Student: The target is an L,D-transpeptidase from Actinomycetes, possibly a single domain of it.

Target sequence: MSPCPRTAAACVDLDGNRTWLQSGGRLSYGPVRMSHGKAGWETPRGTFQVTRKVRHEVSRLFNNAPMPYSVYFVGGIAFHEGDPTSASHGCIRLDQPAAATYFDRLHVGDTVVVF

Starting minibinder: PPPPDDDDDDDDELDEALGFNTNPHVRRYFRRMARLIRAEIANGTIASPRELEAAVAQYFGIEDKARVRALLRLLR

Predicted structure:
Amino acid sequence: MSPCPRTAAACVDLDGNRTWLQSGGRLSYGPVRMSHGKAGWETPRGTFQVTRKVRHEVSRLFNNAPMPYSVYFVGGIAFHEGDPTSASHGCIRLDQPAAATYFDRLHVGDTVVVF
Amino acid sequence: PPPPDDDDDDDDELDEALGFNTNPHVRRYFRRMARLIRAEIANGTIASPRELEAAVAQYFGIEDKARVRALLRLLR
């Protein structure tokens, strides 16, 4: 039994270091490898909605480091392109093909479940 | 040993400024984000008020400039 409900567009499995997209509960993309928040900066578990998307985002606190394909879902936490093997300060890092796919397919209001 | 501790549950003004949220994972995360921003202000790493407002807006996900400024007063 998946903890990701049929109504979720994106599912994030923190312990499994993977995420996927679905439509009506059916897998539509992935699972793909991802990284998430390191100890002390744990990506929050919960049910969220996409709040904004910024294709060419930069991180204001890290010398405008690029955050390509940013899809925000809780505060300043987003899916974005980065190294999916390196822990973050909360964001979900995806390789370029996955990040671009998430950016293309997720829309503001879509449900994101982090478990 | 490093200084404790980023689990101060007494910061009711900060919680109010960020909006009510019953998800303890979200509350803990944003309290830690607040601590990071306070450190950046104290170190002078973010030199301009406009840059500081943009960083707060980005990292807390707040678009309303009045709320960003209210939060900044609590972070100083």
């Amino acid at each position: 039994m998946s903890p990701c409900p049929r109504t979720a567009a994106a599912c994030v499995d923190l312990d499994g270091n993977r995420t996927w997209l679905q439509s009506g509960g059916r897998l539509s993309y992935g699972p793909v490898r991802m990284s998430h928040g390191k100890a002390g900066w744990e990506t929050p578990r919960g049910t969220f909605q996409v709040t904004r998307k910024v294709r060419h985002e930069v991180s204001r606190l890290f010398n405008n480091a690029p955050m390509p394909y940013s899809v925000y879902f809780v505060g300043g936490i987003a899916f974005h392109e980065g190294d999916p093997t390196s822990a973050s300060h909360g964001c979900i890092r995806l390789d370029q093909p996955a990040a671009a796919t998430y950016f293309d397919r997720l829309h503001v209001g879509d449900t994101v479940v982090v478990f | 040993p490093p200084p404790p501790d980023d689990d101060d549950d007494d910061d009711d003004e900060l919680d109010e400024a960020l909006g009510f949220n019953t998800n303890p994972h979200v509350r803990r995360y944003f309290r830690r984000m607040a601590r990071l921003i306070r450190a950046e202000i104290a170190n002078g790493t973010i030199a301009s008020p406009r840059e500081l407002e943009a960083a707060v807006a980005q990292y807390f996900g707040i678009e309303d400039k009045a709320r960003v400024r209210a939060l900044l007063r609590l972070l100083r």

Tutor: All structures and effects on binding here are computed by a model, not measured.

Student: What happens with Y29S and A54H in the binder?

Tutor: Tyr29, in the second helix, lies against the target's Trp41, Pro44, Ile77, His89 and Gly90, hydrogen-bonding to the His89 backbone. Ala54, in the third, touches target Arg60. The pair is a predicted loss. His54 still meets Arg60, but Ser29 only grazes the target, so the missing ring is the likelier cause.

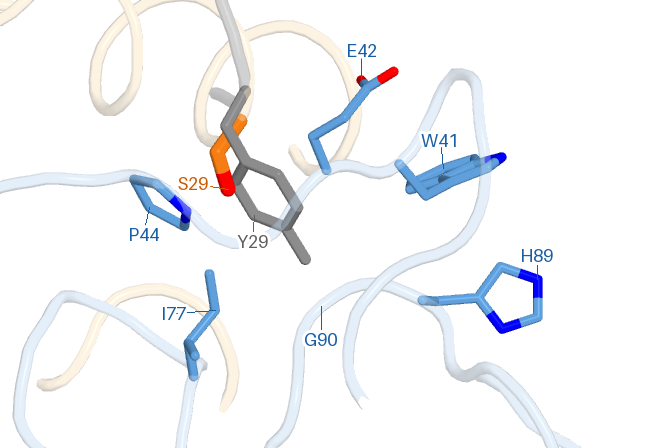
Y29S near target Trp41, Pro44 and His89, with the old side chain gray, the new orange and target residues blue. The close-ups each come from a single predicted structure, whose polar contacts are dashed; the text goes by what most predictions agree on, which may be fewer bonds.

Student: And F30Y, again from the starting design?

Tutor: Phe30 rests on the target's Val74 and Gly75. Predicted binding hardly moves. Tyr30 keeps only Gly75, and its hydroxyl finds no partner, so the start remains our template.

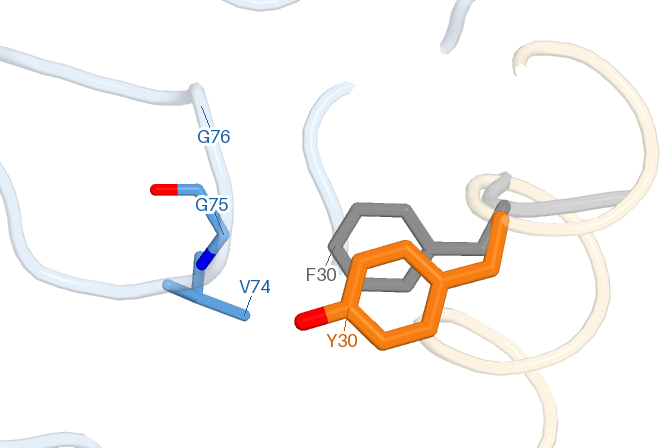
F30Y beside target Val74, Gly75 and Gly76.

Student: What about H25D with Y59V?

Tutor: His25 touches the target's Pro44 and Arg45. Tyr59, in the third helix, contacts target Arg60 and Leu61 and hydrogen-bonds to Ser59 and, backbone to backbone, Gly76. This design is more likely to bind, by the model, and becomes the template. Asp25 adds a bond to the Arg45 backbone, while Val59 keeps Leu61 and Gly76. Either mutation could be responsible.

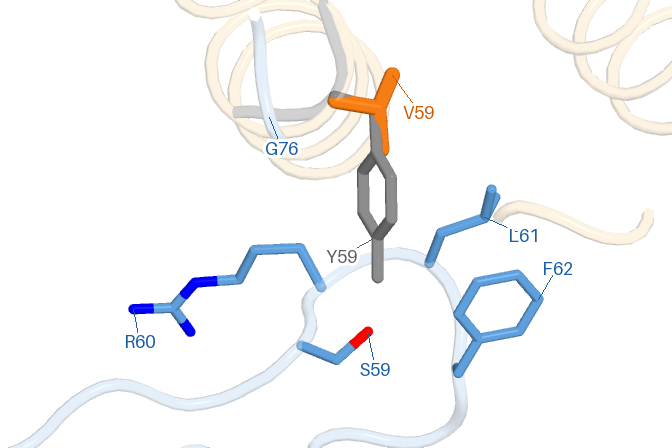
Y59V among target Ser59, Arg60, Leu61 and Gly76.

Student: What does D25S do?

Tutor: Asp25 touches target Pro44 and bonds to the Arg45 backbone. The prediction is about level, and the template stays. Ser25 keeps Pro44 without that bond, which suggests the bond is dispensable.

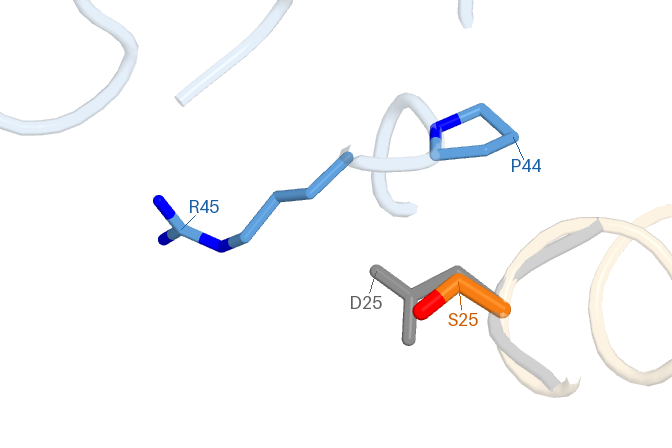
D25S next to target Pro44 and Arg45.

Student: How about R32A and L36I?

Tutor: Arg32 lies along the target's Gly40 and Trp41, bonding to the Gly40 backbone. Leu36 meets target Trp41, Leu61 and Phe62. There is no clear predicted change, so neither is kept. Ala32 hardly reaches the target, while Ile36 preserves leucine's hydrophobic contacts. Arginine seems optional here.

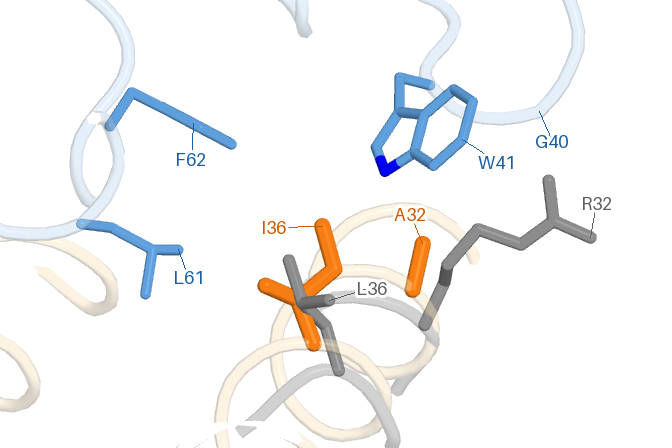
L36I and R32A by target Gly40, Trp41, Leu61 and Phe62.

Student: And R32V with Q58H?

Tutor: Arg32 has those same contacts. Gln58, in the third helix, hydrogen-bonds to the target's Glu57 and the backbones of Val58 and Arg60. The model rates this pair less likely to bind. Val32 touches only Trp41, and His58 trades its bonds for contact with target Tyr72. Since removing Arg32 was tolerated before, suspicion falls on His58.

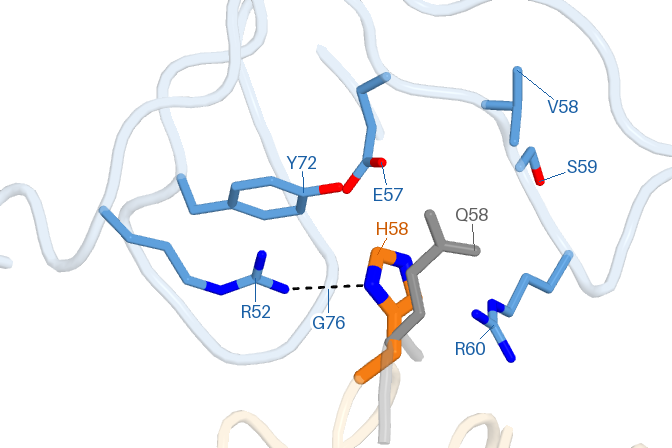
Q58H amid target Glu57, Val58, Arg60 and Tyr72.

Student: What comes of V26R and L36A?

Tutor: Val26 nestles against the target's Pro44, Phe48 and Val74, and Leu36 against Trp41, Leu61 and Phe62. A large predicted loss follows. The binder shifts position, Arg26 retains only Val74, and Ala36 has no lasting contact. A long, charged side chain probably fits valine's hydrophobic spot poorly, though both mutations may contribute.

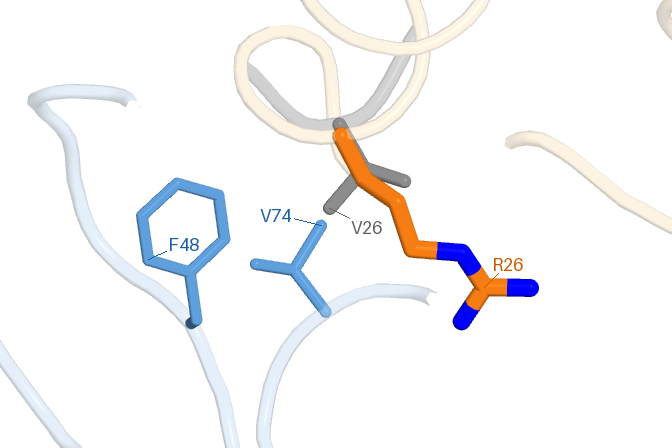
V26R near target Phe48 and Val74, with the old binder overlaid on the new pose.

Student: And L36G alone?

Tutor: This step removes the side chain touching target Trp41, Leu61 and Phe62. By the model, the design is less likely to bind. Like alanine, Gly36 makes no stable contact, so hydrophobic bulk appears useful here. Glycine may also loosen the helix.

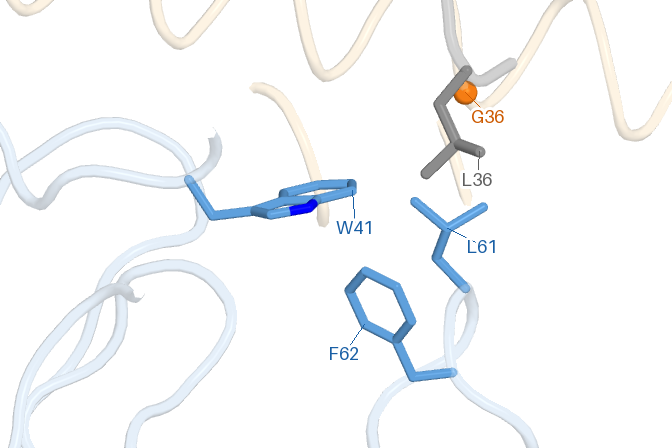
L36G opposite target Trp41, Leu61 and Phe62.

Student: What does A55I do?

Tutor: Ala55, in the third helix, touches the target's Arg60. The mutation brings a predicted gain and joins the template. Ile55 reaches target Leu61 as well, plausibly burying more nonpolar surface, although binder Leu36 loses touch with target Phe62.

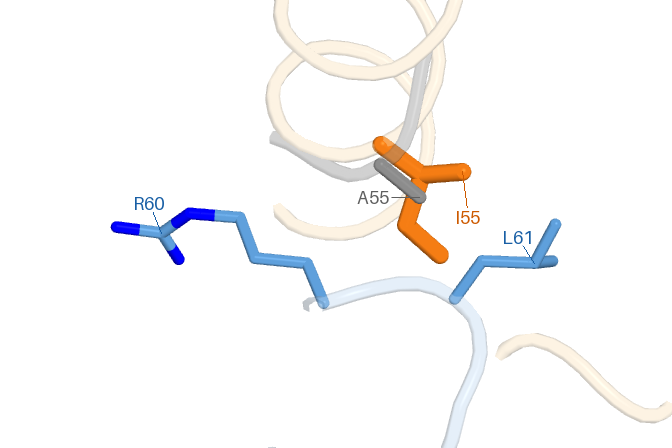
A55I beside target Arg60 and Leu61.

Student: What about D25N and Q58E?

Tutor: Asp25 bonds to the target's Arg45 backbone, and Gln58 to Glu57 and the Val58 and Arg60 backbones. The result is much less likely to bind, by the model. Asn25 keeps aspartate's contacts. Glu58 finds bonds to target Ser59 and the Leu61 backbone but loses Glu57 and Val58. Glutamate lacks glutamine's hydrogen-bond-donating amide and may repel Glu57, making it the likelier cause.

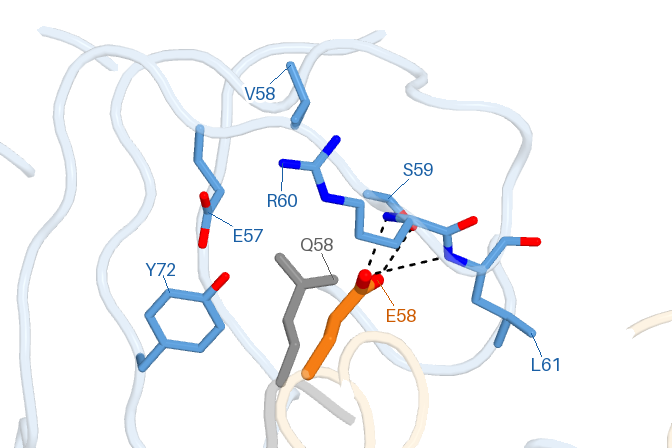
Q58E among target Glu57, Val58, Ser59, Arg60 and Leu61.

Student: And D25F with I55R?

Tutor: Asp25 sits at target Pro44 and Arg45, and Ile55 against Arg60 and Leu61. Together the mutations give a predicted loss. Phe25 touches both neighbors without a hydrogen bond, and Arg55 keeps isoleucine's partners while bonding to the Arg60 backbone. The contacts don't explain this well, though placing two positive charges together may hurt.

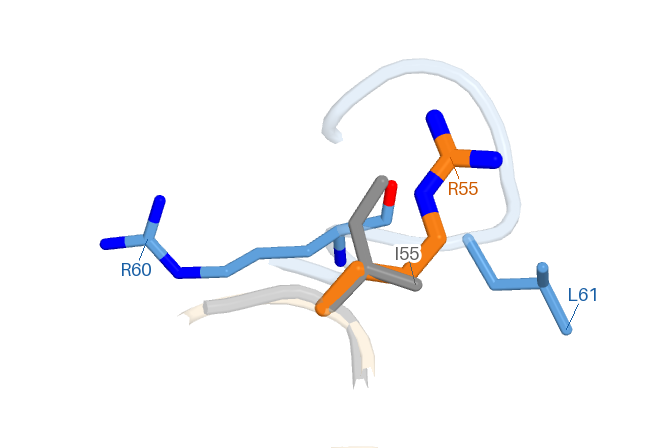
I55R alongside target Arg60 and Leu61.

Student: What happens when N23W accompanies Q58E?

Tutor: Asn23, in a loop, bonds to the target's Arg45 backbone, and Gln58 to Glu57, Val58 and Arg60. The predicted loss is large. Trp23 gives up its bond and leans on target Gly46 and Thr47, while Glu58 again loses Glu57 and Val58. Both steps with Q58E fare badly, but neither isolates it.

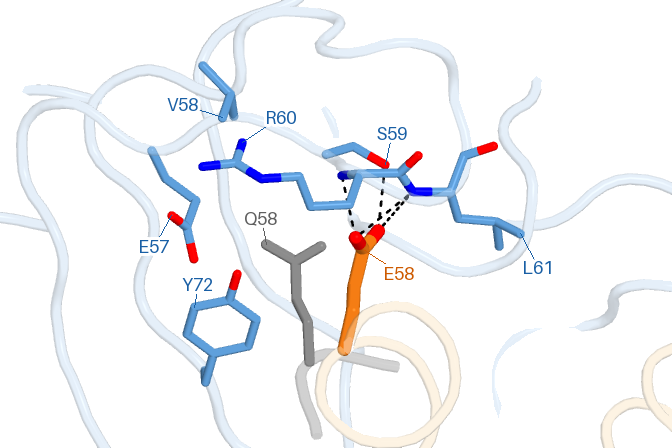
Q58E with target Glu57, Ser59, Arg60 and Leu61.

Student: And Q58Y by itself?

Tutor: It replaces the amide bonded to target Glu57, Val58 and Arg60. The model finds the design far less likely to bind. Tyr58 bonds to target Ser59 and touches Tyr72, but all of glutamine's bonds vanish. Every replacement tried here loses the Glu57 and Val58 links, suggesting that those matter.

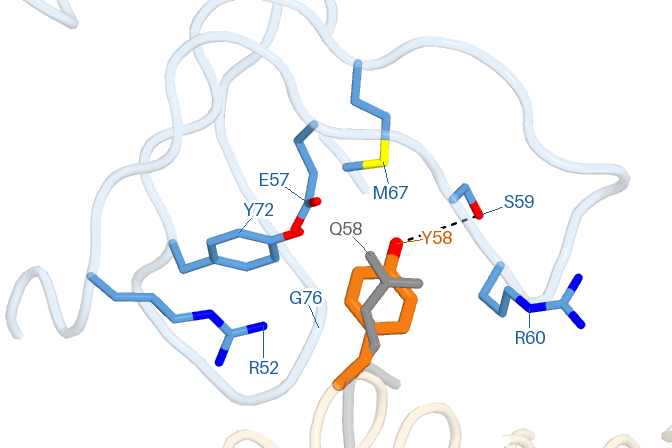
Q58Y near target Glu57, Ser59, Arg60 and Tyr72.

Student: How do R32G and F60R fare?

Tutor: Arg32 contacts the target's Gly40 and Trp41, while Phe60, in the third helix, only brushes Gly75 and Gly76. They produce a steep predicted loss. Gly32 scarcely reaches Trp41, and the binder's new Arg60 stays marginal. Since Ala32 was tolerated, lost contacts explain little. Glycine in a helix, or an arginine replacing a possible core residue, may unsettle the fold.

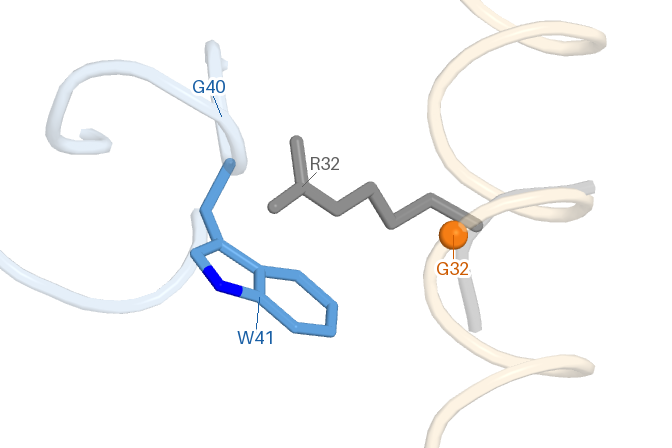
R32G facing target Gly40 and Trp41.

Student: What about F30R and V59Y?

Tutor: Phe30 now rests on the target's Val74, Gly75 and Ile77, and Val59 touches Leu61 and bonds to the Gly76 backbone. This pair is less likely to bind, by the model. Tyr59 adds bonds to target Ser59 and the Leu61 backbone, but Arg30 holds no steady contact. Losing the ring may be the cost, or reversing Y59V, or both.

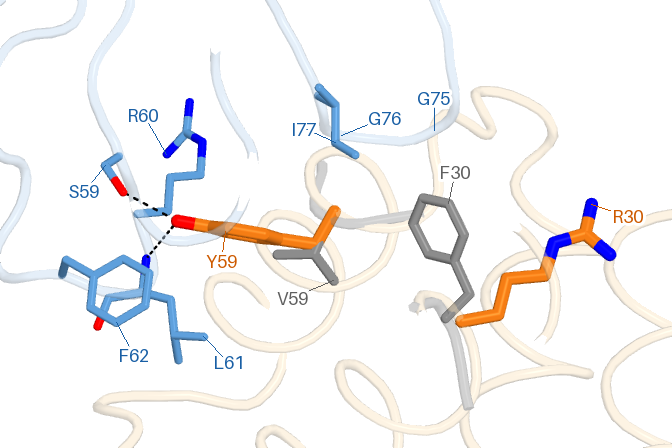
V59Y and F30R around target Ser59, Leu61, Gly75, Gly76 and Ile77.

Student: And P4L with L14V?

Tutor: Neither Pro4, in a loop, nor Leu14, in the first helix, has a lasting target contact. The pair yields a predicted gain and enters the template. The new residues make no lasting contact either, so the interface offers no explanation. An effect on the binder's own shape is possible.

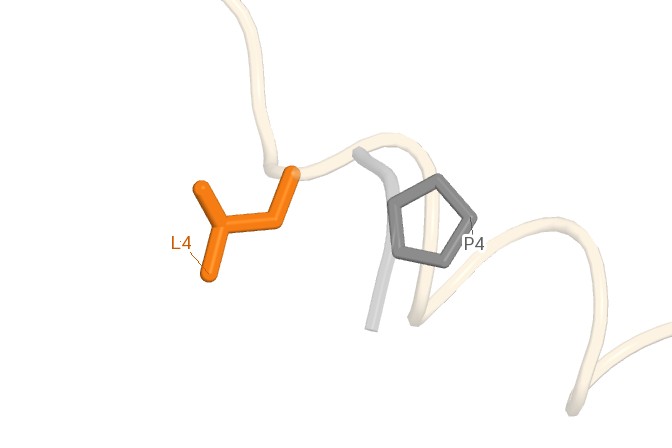
P4L, with the old binder overlaid on the new pose and no target residue close enough to show.

Student: Which design is best overall?

Tutor: This last one, carrying P4L, L14V, H25D, A55I and Y59V. By the model, it is far more likely to bind than the start, and its interface is confidently predicted.

Final sequence: PPPLDDDDDDDDEVDEALGFNTNPDVRRYFRRMARLIRAEIANGTIASPRELEAIVAQVFGIEDKARVRALLRLLR

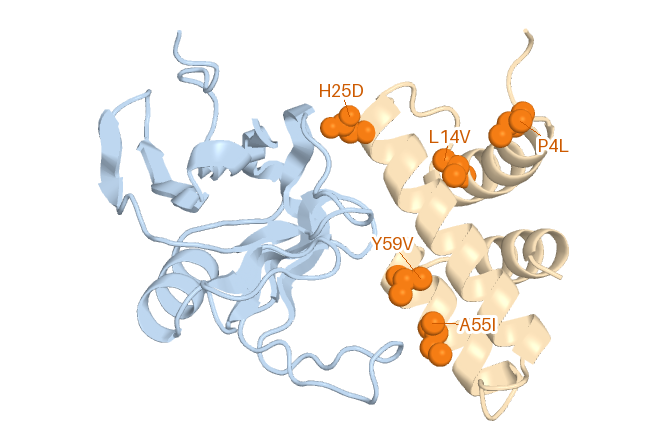
The final complex, with the target pale blue, the binder pale orange and side chains that differ from the start as orange spheres.

Student: So what does this target want from a binder?

Tutor: The predictions favor glutamine at binder position 58, bonding to target Glu57 and the nearby backbone, and hydrophobic side chains around target Leu61 and Trp41: isoleucine at 55, and leucine or isoleucine at 36. Evidence from paired mutations also supports binder Tyr29 against target Trp41, Pro44 and His89, Val26 against Pro44, Phe48 and Val74, and an aromatic ring at 30, where phenylalanine and tyrosine fare alike. The best design keeps Asn23 and Val59, each bonded to the target's backbone. Position 25 accepts aspartate or serine, and 32 appears to tolerate alanine.

The predictions argue against tyrosine at 58 and glycine at 36. Less certainly, they disfavor glutamate or histidine at 58, serine at 29, glycine at 32, and arginine in place of the binder's hydrophobic residues at 26, 30, 55 or 60.